Client: The target is phosphoribosylglycinamide formyltransferase: MPQPCHVVVLISGAGGNLQALLDSLDTTHPARIQAVISNRADAYGLQRAQAAGIATRVLAHTDFDGREAFDAALIEQIDAFTPDLVVLAGFMRILTPAFVRHYRGRLLNIHPSLLPRHKGLHTHQRALEAGDTEHGCSVHFVTEELDGGPLVVQAVIPVQVDETATDLAQRVHEQEHRIYPLAVRWFAEGRLRLTPQGVMLDGQPLPATGHLIRT

The starting minibinder is: MLEEGDEVLYKVKVTLKGFIFNVSKVKNEDGEIYHILRWRKKDSKKEDVGRYPVDKFMNKLFNDEKLKKKGFTEKEILKLMELLSDLILQGDAP

Predicted starting complex, target first:
């Protein structure tokens, strides 16, 4: 049997994407979550990990002088689990270049917009204010060179007439829970790679948008 | 429950299950961060208000007996936390 892909997941909050990953991983799955690490002791996602029998760690950013010291300690905590892949699942801390460089090619993030549109926060409200007819979410590699990173997969949904930001966020969260487990599975199966020429899936270059999924 | 000297850093309004939730992130004069949660049923004047330390807000919200008495399930409270995530988590960097 090939060795499973070892995953460490970083969270800050409720852990909806963490739960979607946990639900997708059975004993035959090529990935194993070795640990969940949070920068907040009150993150509910820690309880999700504990219920699944997965190691948890808390590394409070307030215990450190600045982001560089925090990220250095975070790397030590992550690397103690020897992960093949690090997954950001609602981890709200801005990562330093040193952290990003250390995990290049094995660090994934999900963002609740159709990157490169609406980088940053409050994406649902901003999409509505911009009059966008489509919205969604993006899984991408995290790299130093590209804010919003090289795209892996995006879920595209239509914005509905008179939809509130709350309603739109809920529909986007549902798509996040679909595409993030998909991307992690591709990586764990050895099918997804970041190369100097871009993101490859099954040996073929992905378009600049990543793989698009429309509902 | 704003207090004298509070600086409002950020606000979010969420409507869920016929209830309106208004959440503010505030910094007091000492630089401490708090959340102020105001919530009510959409057509009611009766409003619940609370002030919570930033590092305890999610646990307080999840264990809120008043929300449970109004019929919020654990799953619905987690959805509320997800919808508030930008506000809850933003500003932890200082």
């Amino acid at each position: 049997m090939p060795q499973p892909c070892h995953v460490v997941v970083l969270i800050s909050g409720a852990g909806g994407n963490l739960q979607a990953l946990l639900d997708s991983l059975d004993t035959t799955h090529p990935a194993r979550i070795q640990a969940v690490i949070s920068n907040r002791a009150d993150a509910y996602g820690l309880q999700r990990a504990q219920a699944a029998g997965i190691a948890t760690r808390v590394l409070a950013h307030t215990d450190f002088d600045g982001r560089e010291a925090f990220d250095a300690a975070l790397i030590e905590q992550i690397d103690a689990f020897t992960p093949d892949l690090v997954v950001l699942a609602g981890f709200m801390r801005i990562l330093t270049p040193a952290f990003v460089r250390h995990y290049r090619g094995r660090l994934l993030n999900i963002h609740p917009s159709l990157l490169p549109r609406h980088k940053g926060l409050h994406t649902h409200q901003r999409a509505l204010e911009a009059g966008d007819t489509e919205h969604g979410c993006s899984v991408h590699f995290v790299t130093e060179e590209l804010d919003g990173g090289p795209l892996v997969v995006q879920a595209v949904i239509p914005v509905q007439v008179d939809e509130t930001a709350t309603d739109l966020a809920q529909r986007v969260h549902e798509q996040e829970h679909r595409i993030y487990p998909l991307a992690v599975r591709w990586f764990a199966e050895g099918r997804l790679r970041l190369t100097p020429q871009g993101v490859m899936l099954d040996g073929q270059p992905l378009p600049a948008t990543g793989h698009l999924i429309r509902t | 429950m704003l207090e004298e000297g509070d600086e409002v850093l950020y606000k979010v309004k969420v409507t869920l299950k016929g209830f309106i939730f208004n959440v503010s992130k505030v910094k007091n004069e000492d630089g401490e961060i708090y959340h102020i949660l105001r919530w009510r049923k959409k057509d009611s004047k009766k409003e619940d208000v609370g002030r919570y330390p930033v590092d305890k807000f999610m646990n307080k919200l999840f264990n809120d007996e008043k929300l449970k008495k109004k019929g919020f399930t654990e799953k619905e409270i987690l959805k509320l936390m997800e919808l508030l995530s930008d506000l809850i988590l933003q500003g932890d960097a200082p």

Consultant: Every structure and outcome here is a computed prediction, not a laboratory measurement.

Client: Is the binder's Asp86→Phe variant predicted to bind better or worse than the start, our first reference?

Consultant: Far worse. Asp86, on the binder's third helix, rests against target Leu121 and hydrogen-bonds to the backbone of target His122. Phenylalanine cannot make that bond, and its bulk may not fit. The variant has no reliable modelled placement.

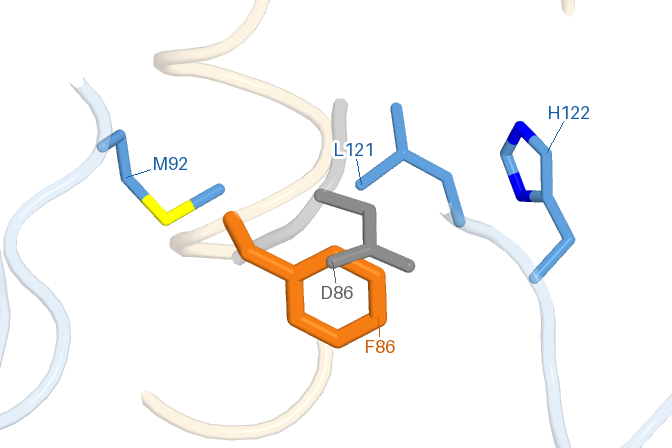
Asp86→Phe near target Met92, Leu121 and His122, with the old side chain gray, the new one orange and target residues blue. Here and below, any dashes link polar atoms that lie close in one sampled model; only those that persist from model to model count as bonds in the text.

Client: Is Leu83→Ser a predicted gain, loss or neutral change for binding?

Consultant: A loss. Leu83, on the same helix, lies against Thr166 and Gln170 of a target helix. Small, polar serine probably covers that surface poorly, though the variant's position is too uncertain to tell.

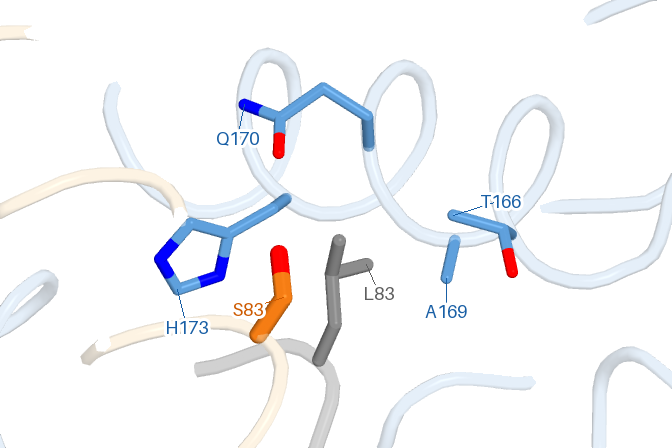
Leu83→Ser beside target Thr166, Ala169, Gln170 and His173.

Client: Is Leu89→Gly expected to weaken binding?

Consultant: Yes, greatly. Leu89, further along the third helix, nestles against target loop residues Ser12 and Met92. Glycine removes the side chain and tends to loosen helices, either of which could explain why no convincing complex emerges.

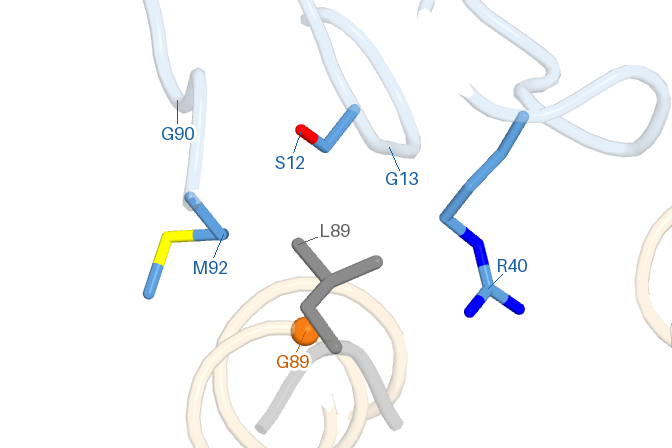
Leu89→Gly among target Ser12, Gly13, Arg40, Gly90 and Met92.

Client: Would Leu83→Pro bind better or worse in the predictions?

Consultant: Far worse, with no dependable placement. Besides replacing the leucine that meets target Thr166 and Gln170, proline lacks the backbone hydrogen-bond donor a helix needs, so it may distort this part of the binder.

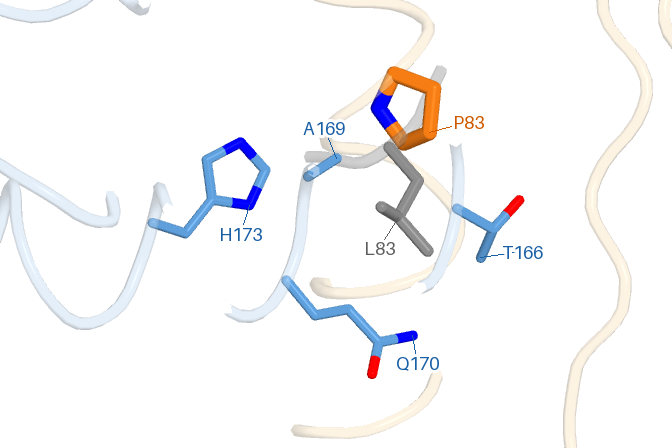
Leu83→Pro, laid onto the reference pose, near target Thr166 and Gln170.

Client: How do the predictions label Asn59→Asp + Gln90→Arg: gain, loss or neutral?

Consultant: A large loss. In the reference, Asn59 on the binder's first helix touches target Asp42, and Gln90 on its third touches target Leu121. Aspartate could repel Asp42, and arginine could crowd Leu121. The variant's placement is unresolved, and neither substitution can be blamed alone.

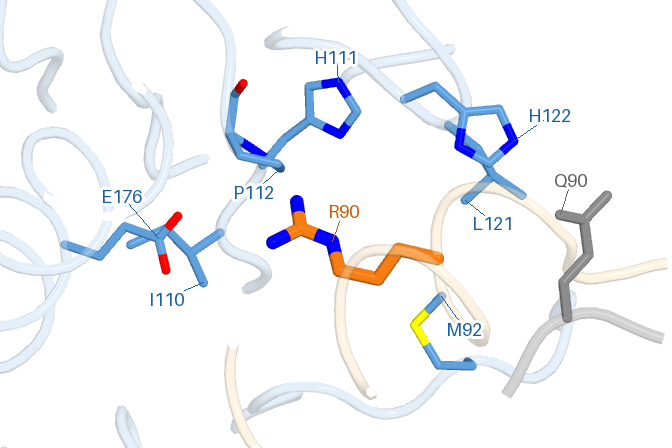
Gln90→Arg, laid onto the reference pose, near target Met92, Leu121 and His122.

Client: Does Asn59→His weaken predicted binding?

Consultant: No, it strengthens it, and this design becomes the reference. Asparagine sits against target Asp42, whereas histidine only grazes it, so the contacts do not explain the improvement.

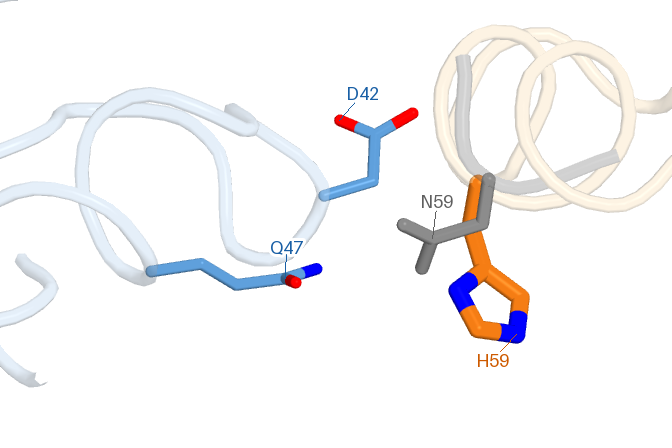
Asn59→His beside target Asp42 and Gln47.

Client: Is His59→Asn + Phe62→Ala expected to bind better or worse than that reference?

Consultant: Far better, and both substitutions carry forward. The binder shifts: its restored Asn59 hydrogen-bonds to target Gln47, and Ala62, also on the first helix, meets target Tyr44 as phenylalanine does. Binder Met81 now reaches Tyr44 too, and binder Glu82 gains target His173 and His177. Binder Tyr10 lets go of target His122, and binder Val54 loses its backbone bond to target Arg40.

Since position 59 simply reverts, Phe62→Ala alone accounts for the advantage over the start. The smaller side chain probably lets the helices settle differently around Tyr44.

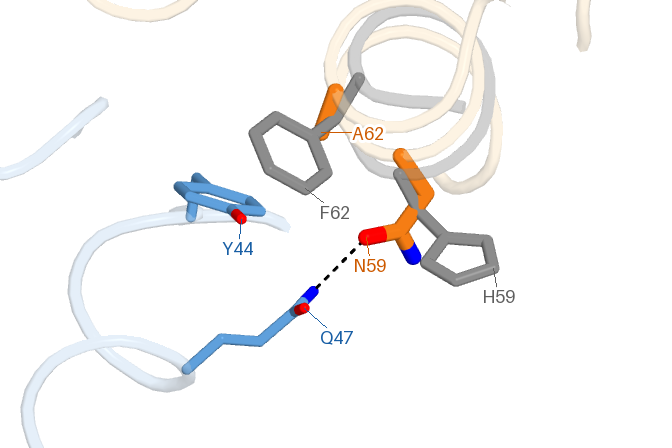
His59→Asn + Phe62→Ala near target Tyr44 and Gln47, with the old binder laid onto the new pose.

Client: Is Asp55→Tyr + Asp86→Leu a computed gain, loss or neutral change?

Consultant: A large loss, with no trustworthy arrangement of the complex. In the reference, binder loop residue Asp55 only brushes target Asp42, while Asp86 now hydrogen-bonds to target His173. Leucine cannot keep that bond, a plausible cause, but the tyrosine may contribute.

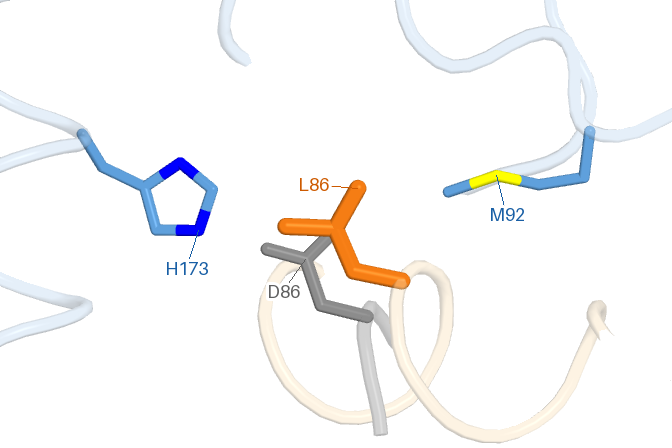
Asp86→Leu near target Met92 and His173.

Client: Does Val54→Asn weaken modelled binding?

Consultant: Yes, severely. Val54, in a binder loop, hardly meets target Asp42, while asparagine hydrogen-bonds to target Arg40 through both backbone and side chain. The binder moves, bringing its Met58 against target Gly13, Arg40 and Asp42. Meanwhile, binder Glu82 loses its bond to target His177, Leu83 leaves target His173, and Ser85 loses its bond to the backbone of target Ala14. The new contacts apparently cannot repay what the third helix gives up.

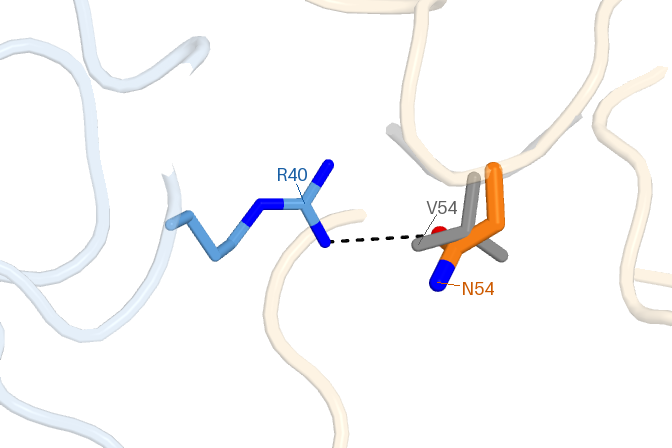
Val54→Asn beside target Arg40, with the old binder laid onto the new pose.

Client: Should we expect Glu82→Asp to bind better or worse?

Consultant: Better, by the predictions, so it becomes the reference. Glu82, on the third helix, leans on target His173 and hydrogen-bonds to target His177. Aspartate instead forms a salt bridge with target Arg48. It keeps the negative charge on a side chain one carbon shorter, which seems to suit pairing with that arginine.

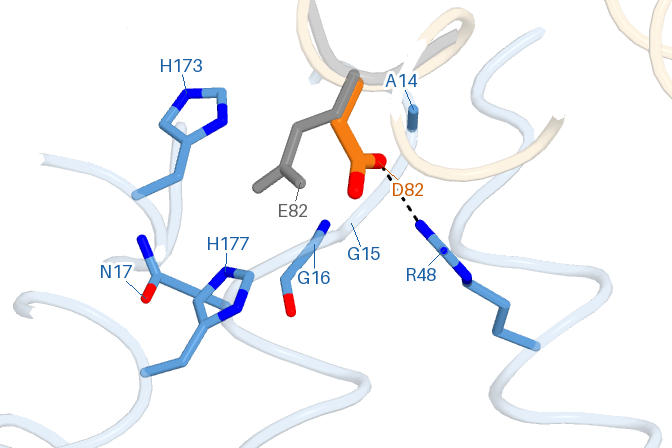
Glu82→Asp with surrounding target residues, including Arg48, His173 and His177.

Client: What is the predicted label for Asp86→Ala: gain, loss or neutral?

Consultant: A loss. The hydrogen bond to target His173 disappears, and alanine finds no lasting contact. Because alanine is small and comfortable in helices, the missing polar interaction is a likelier cause than crowding.

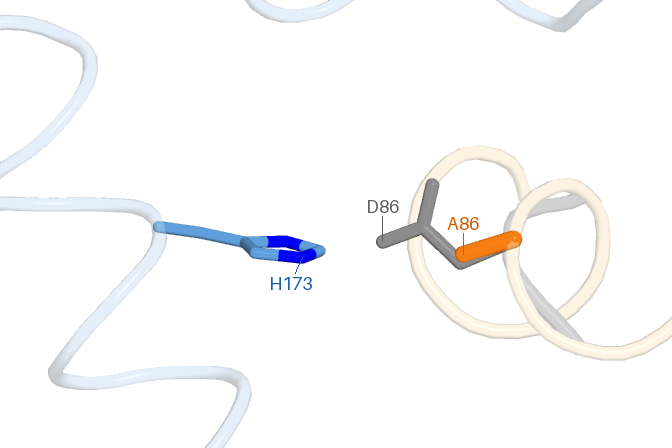
Asp86→Ala beside target His173.

Client: Is Val14→Ile + Asn59→Met predicted to weaken binding?

Consultant: No, it looks about the same, and the reference stays. On the binder's first strand, either residue at 14 just skims target Thr166. Met59 trades the hydrogen bond to target Gln47 for packing against Gln47 and neighbouring Tyr44, possibly an even exchange.

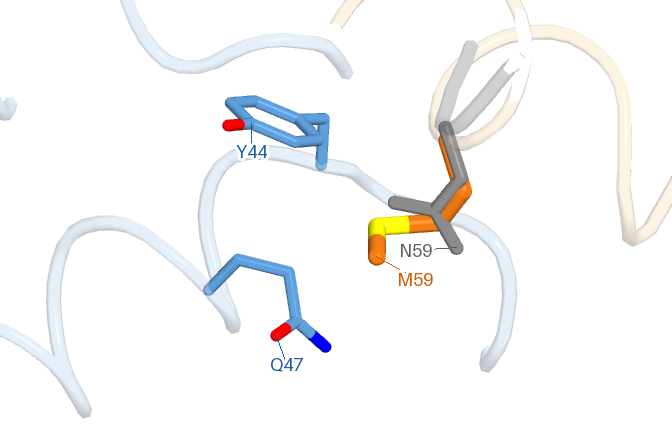
Asn59→Met beside target Tyr44 and Gln47.

Client: Does Leu89→Lys come out better or worse in predicted binding?

Consultant: Far worse. Leu89 fits against target Ser12, Arg40 and Met92. Lysine lies along target Ser12, Gly13 and Met92 and hydrogen-bonds to the backbone of target Gly90, while binder Leu83 loses target Gln170. Tucking a positive charge near Arg40 probably costs more than the new bond returns.

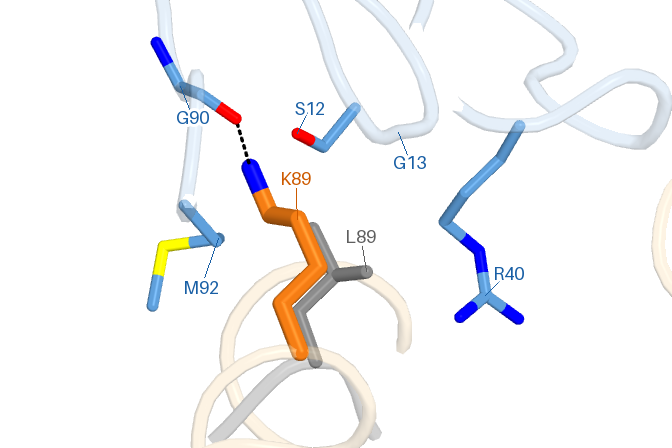
Leu89→Lys among target Ser12, Gly13, Arg40, Gly90 and Met92.

Client: Would the predictions call Asp92→Leu a gain, a loss or neutral?

Consultant: A loss. Asp92, late in the third helix, forms a salt bridge with target Arg40, whereas uncharged leucine has no consistent partner. Binder Gln90 gains a hydrogen bond to target His122, but that seems not to replace the charge pair.

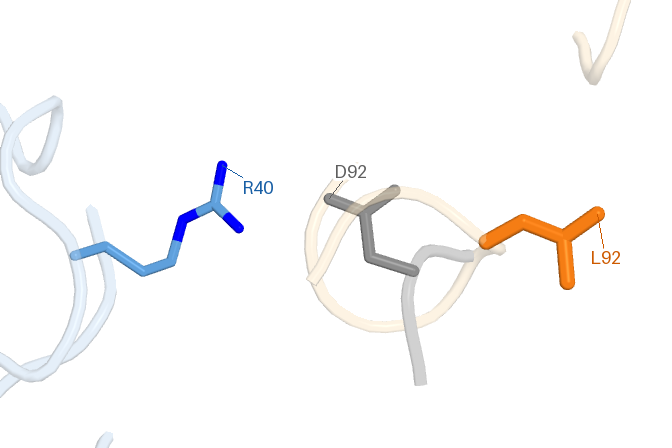
Asp92→Leu beside target Arg40.

Client: Does Leu89→Ser + Asp92→Tyr weaken computed binding?

Consultant: Yes, sharply. Neither new residue holds on to the target, so the leucine's packing and the salt bridge to target Arg40 both go. Binder Lys13 gains a backbone bond to target Thr166, and Lys79 a salt bridge with target Glu174. However, binder Asp86 now touches target His173 without its hydrogen bond, and Gln90 leaves target Leu121. The drop exceeds that of Asp92→Leu, suggesting that the serine matters, though it is not isolated.

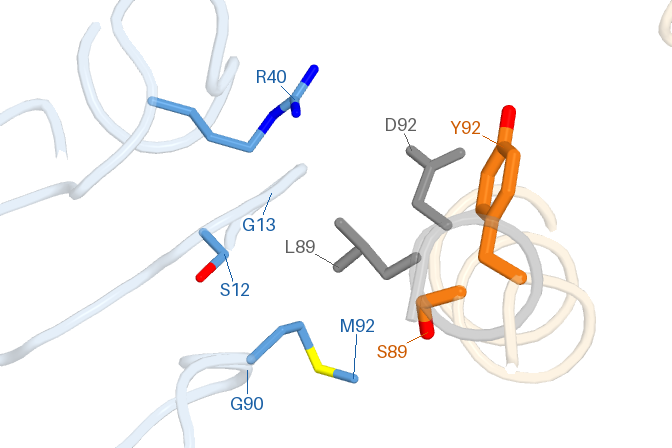
Leu89→Ser + Asp92→Tyr near target Ser12, Arg40 and Met92.

Client: Is Ala62→Ile + Leu89→Ile modelled to bind better or worse?

Consultant: Far worse. Despite being larger than alanine, Ile62 makes only glancing contact with target Tyr44. Ile89 keeps target Ser12 and Met92 but exchanges Arg40 for Gly13. Isoleucine branches close to the backbone and may fit either helical site poorly; the two effects cannot be separated.

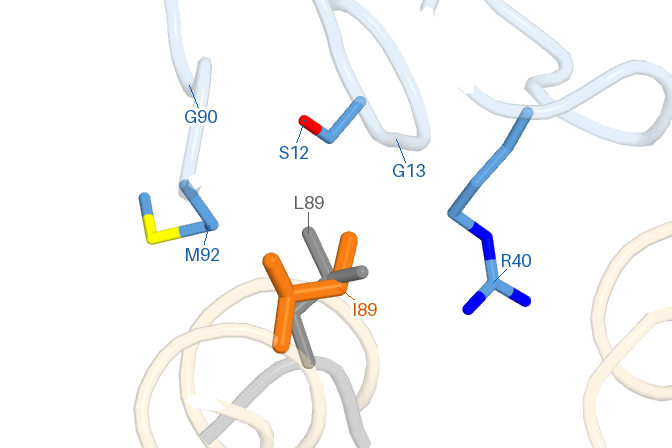
Leu89→Ile among target Ser12, Gly13, Arg40, Gly90 and Met92.

Client: For Leu83→Lys + Leu89→Phe, is the prediction gain, loss or neutral?

Consultant: A large loss, without a credible bound position. In the reference, Leu83 covers target Ala169, Gln170 and His173, and Leu89 sits against target Ser12, Arg40 and Met92. Lysine brings charge to one packing site and phenylalanine a rigid ring to the other. Either or both could be responsible.

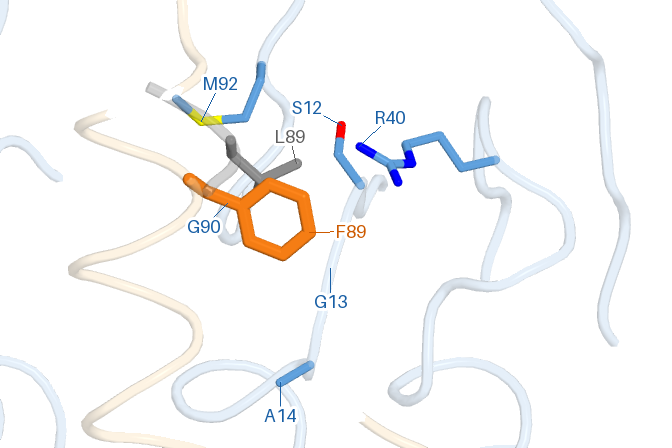
Leu89→Phe near target Ser12, Ala14, Arg40 and Met92.

Client: Which design ranks best overall?

Consultant: The one carrying Phe62→Ala + Glu82→Asp, predicted to bind far better than the start and with a confidently modelled interface: MLEEGDEVLYKVKVTLKGFIFNVSKVKNEDGEIYHILRWRKKDSKKEDVGRYPVDKFMNKLANDEKLKKKGFTEKEILKLMDLLSDLILQGDAP

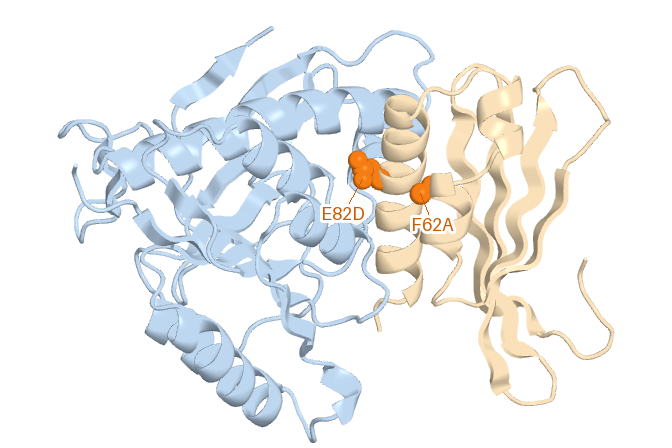
The whole final complex, with the target pale blue, the binder pale orange, and binder Ala62 and Asp82 as orange spheres.

Client: What does this target want from a binder?

Consultant: The predictions favor a third helix that combines leucines for packing with aspartates for polar pairing. Binder Leu83 lies on the target helix bearing Ala169, Gln170 and His173, and Leu89 fits among target loop residues Ser12, Arg40 and Met92. Binder Asp82 and Asp92 form salt bridges with target Arg48 and Arg40 respectively, while Asp86 hydrogen-bonds to target His173. Binder Ser85 and Gln90 add bonds to the target backbone at Ala14 and His122, though neither is varied alone.

Around target Tyr44, the predictions favor a small alanine at binder position 62, alongside Met58 and Met81. Position 59 looks more tolerant, with asparagine or methionine able to meet target Gln47.

They disfavor bulk at binder position 62, nonpolar residues at 86 or 92, and serine or proline at 83. Every design that replaces Leu89, alone or with another substitution, fares far worse. They also warn against asparagine at 54, where extra hydrogen bonds come with a shift that costs the third helix some of its contacts.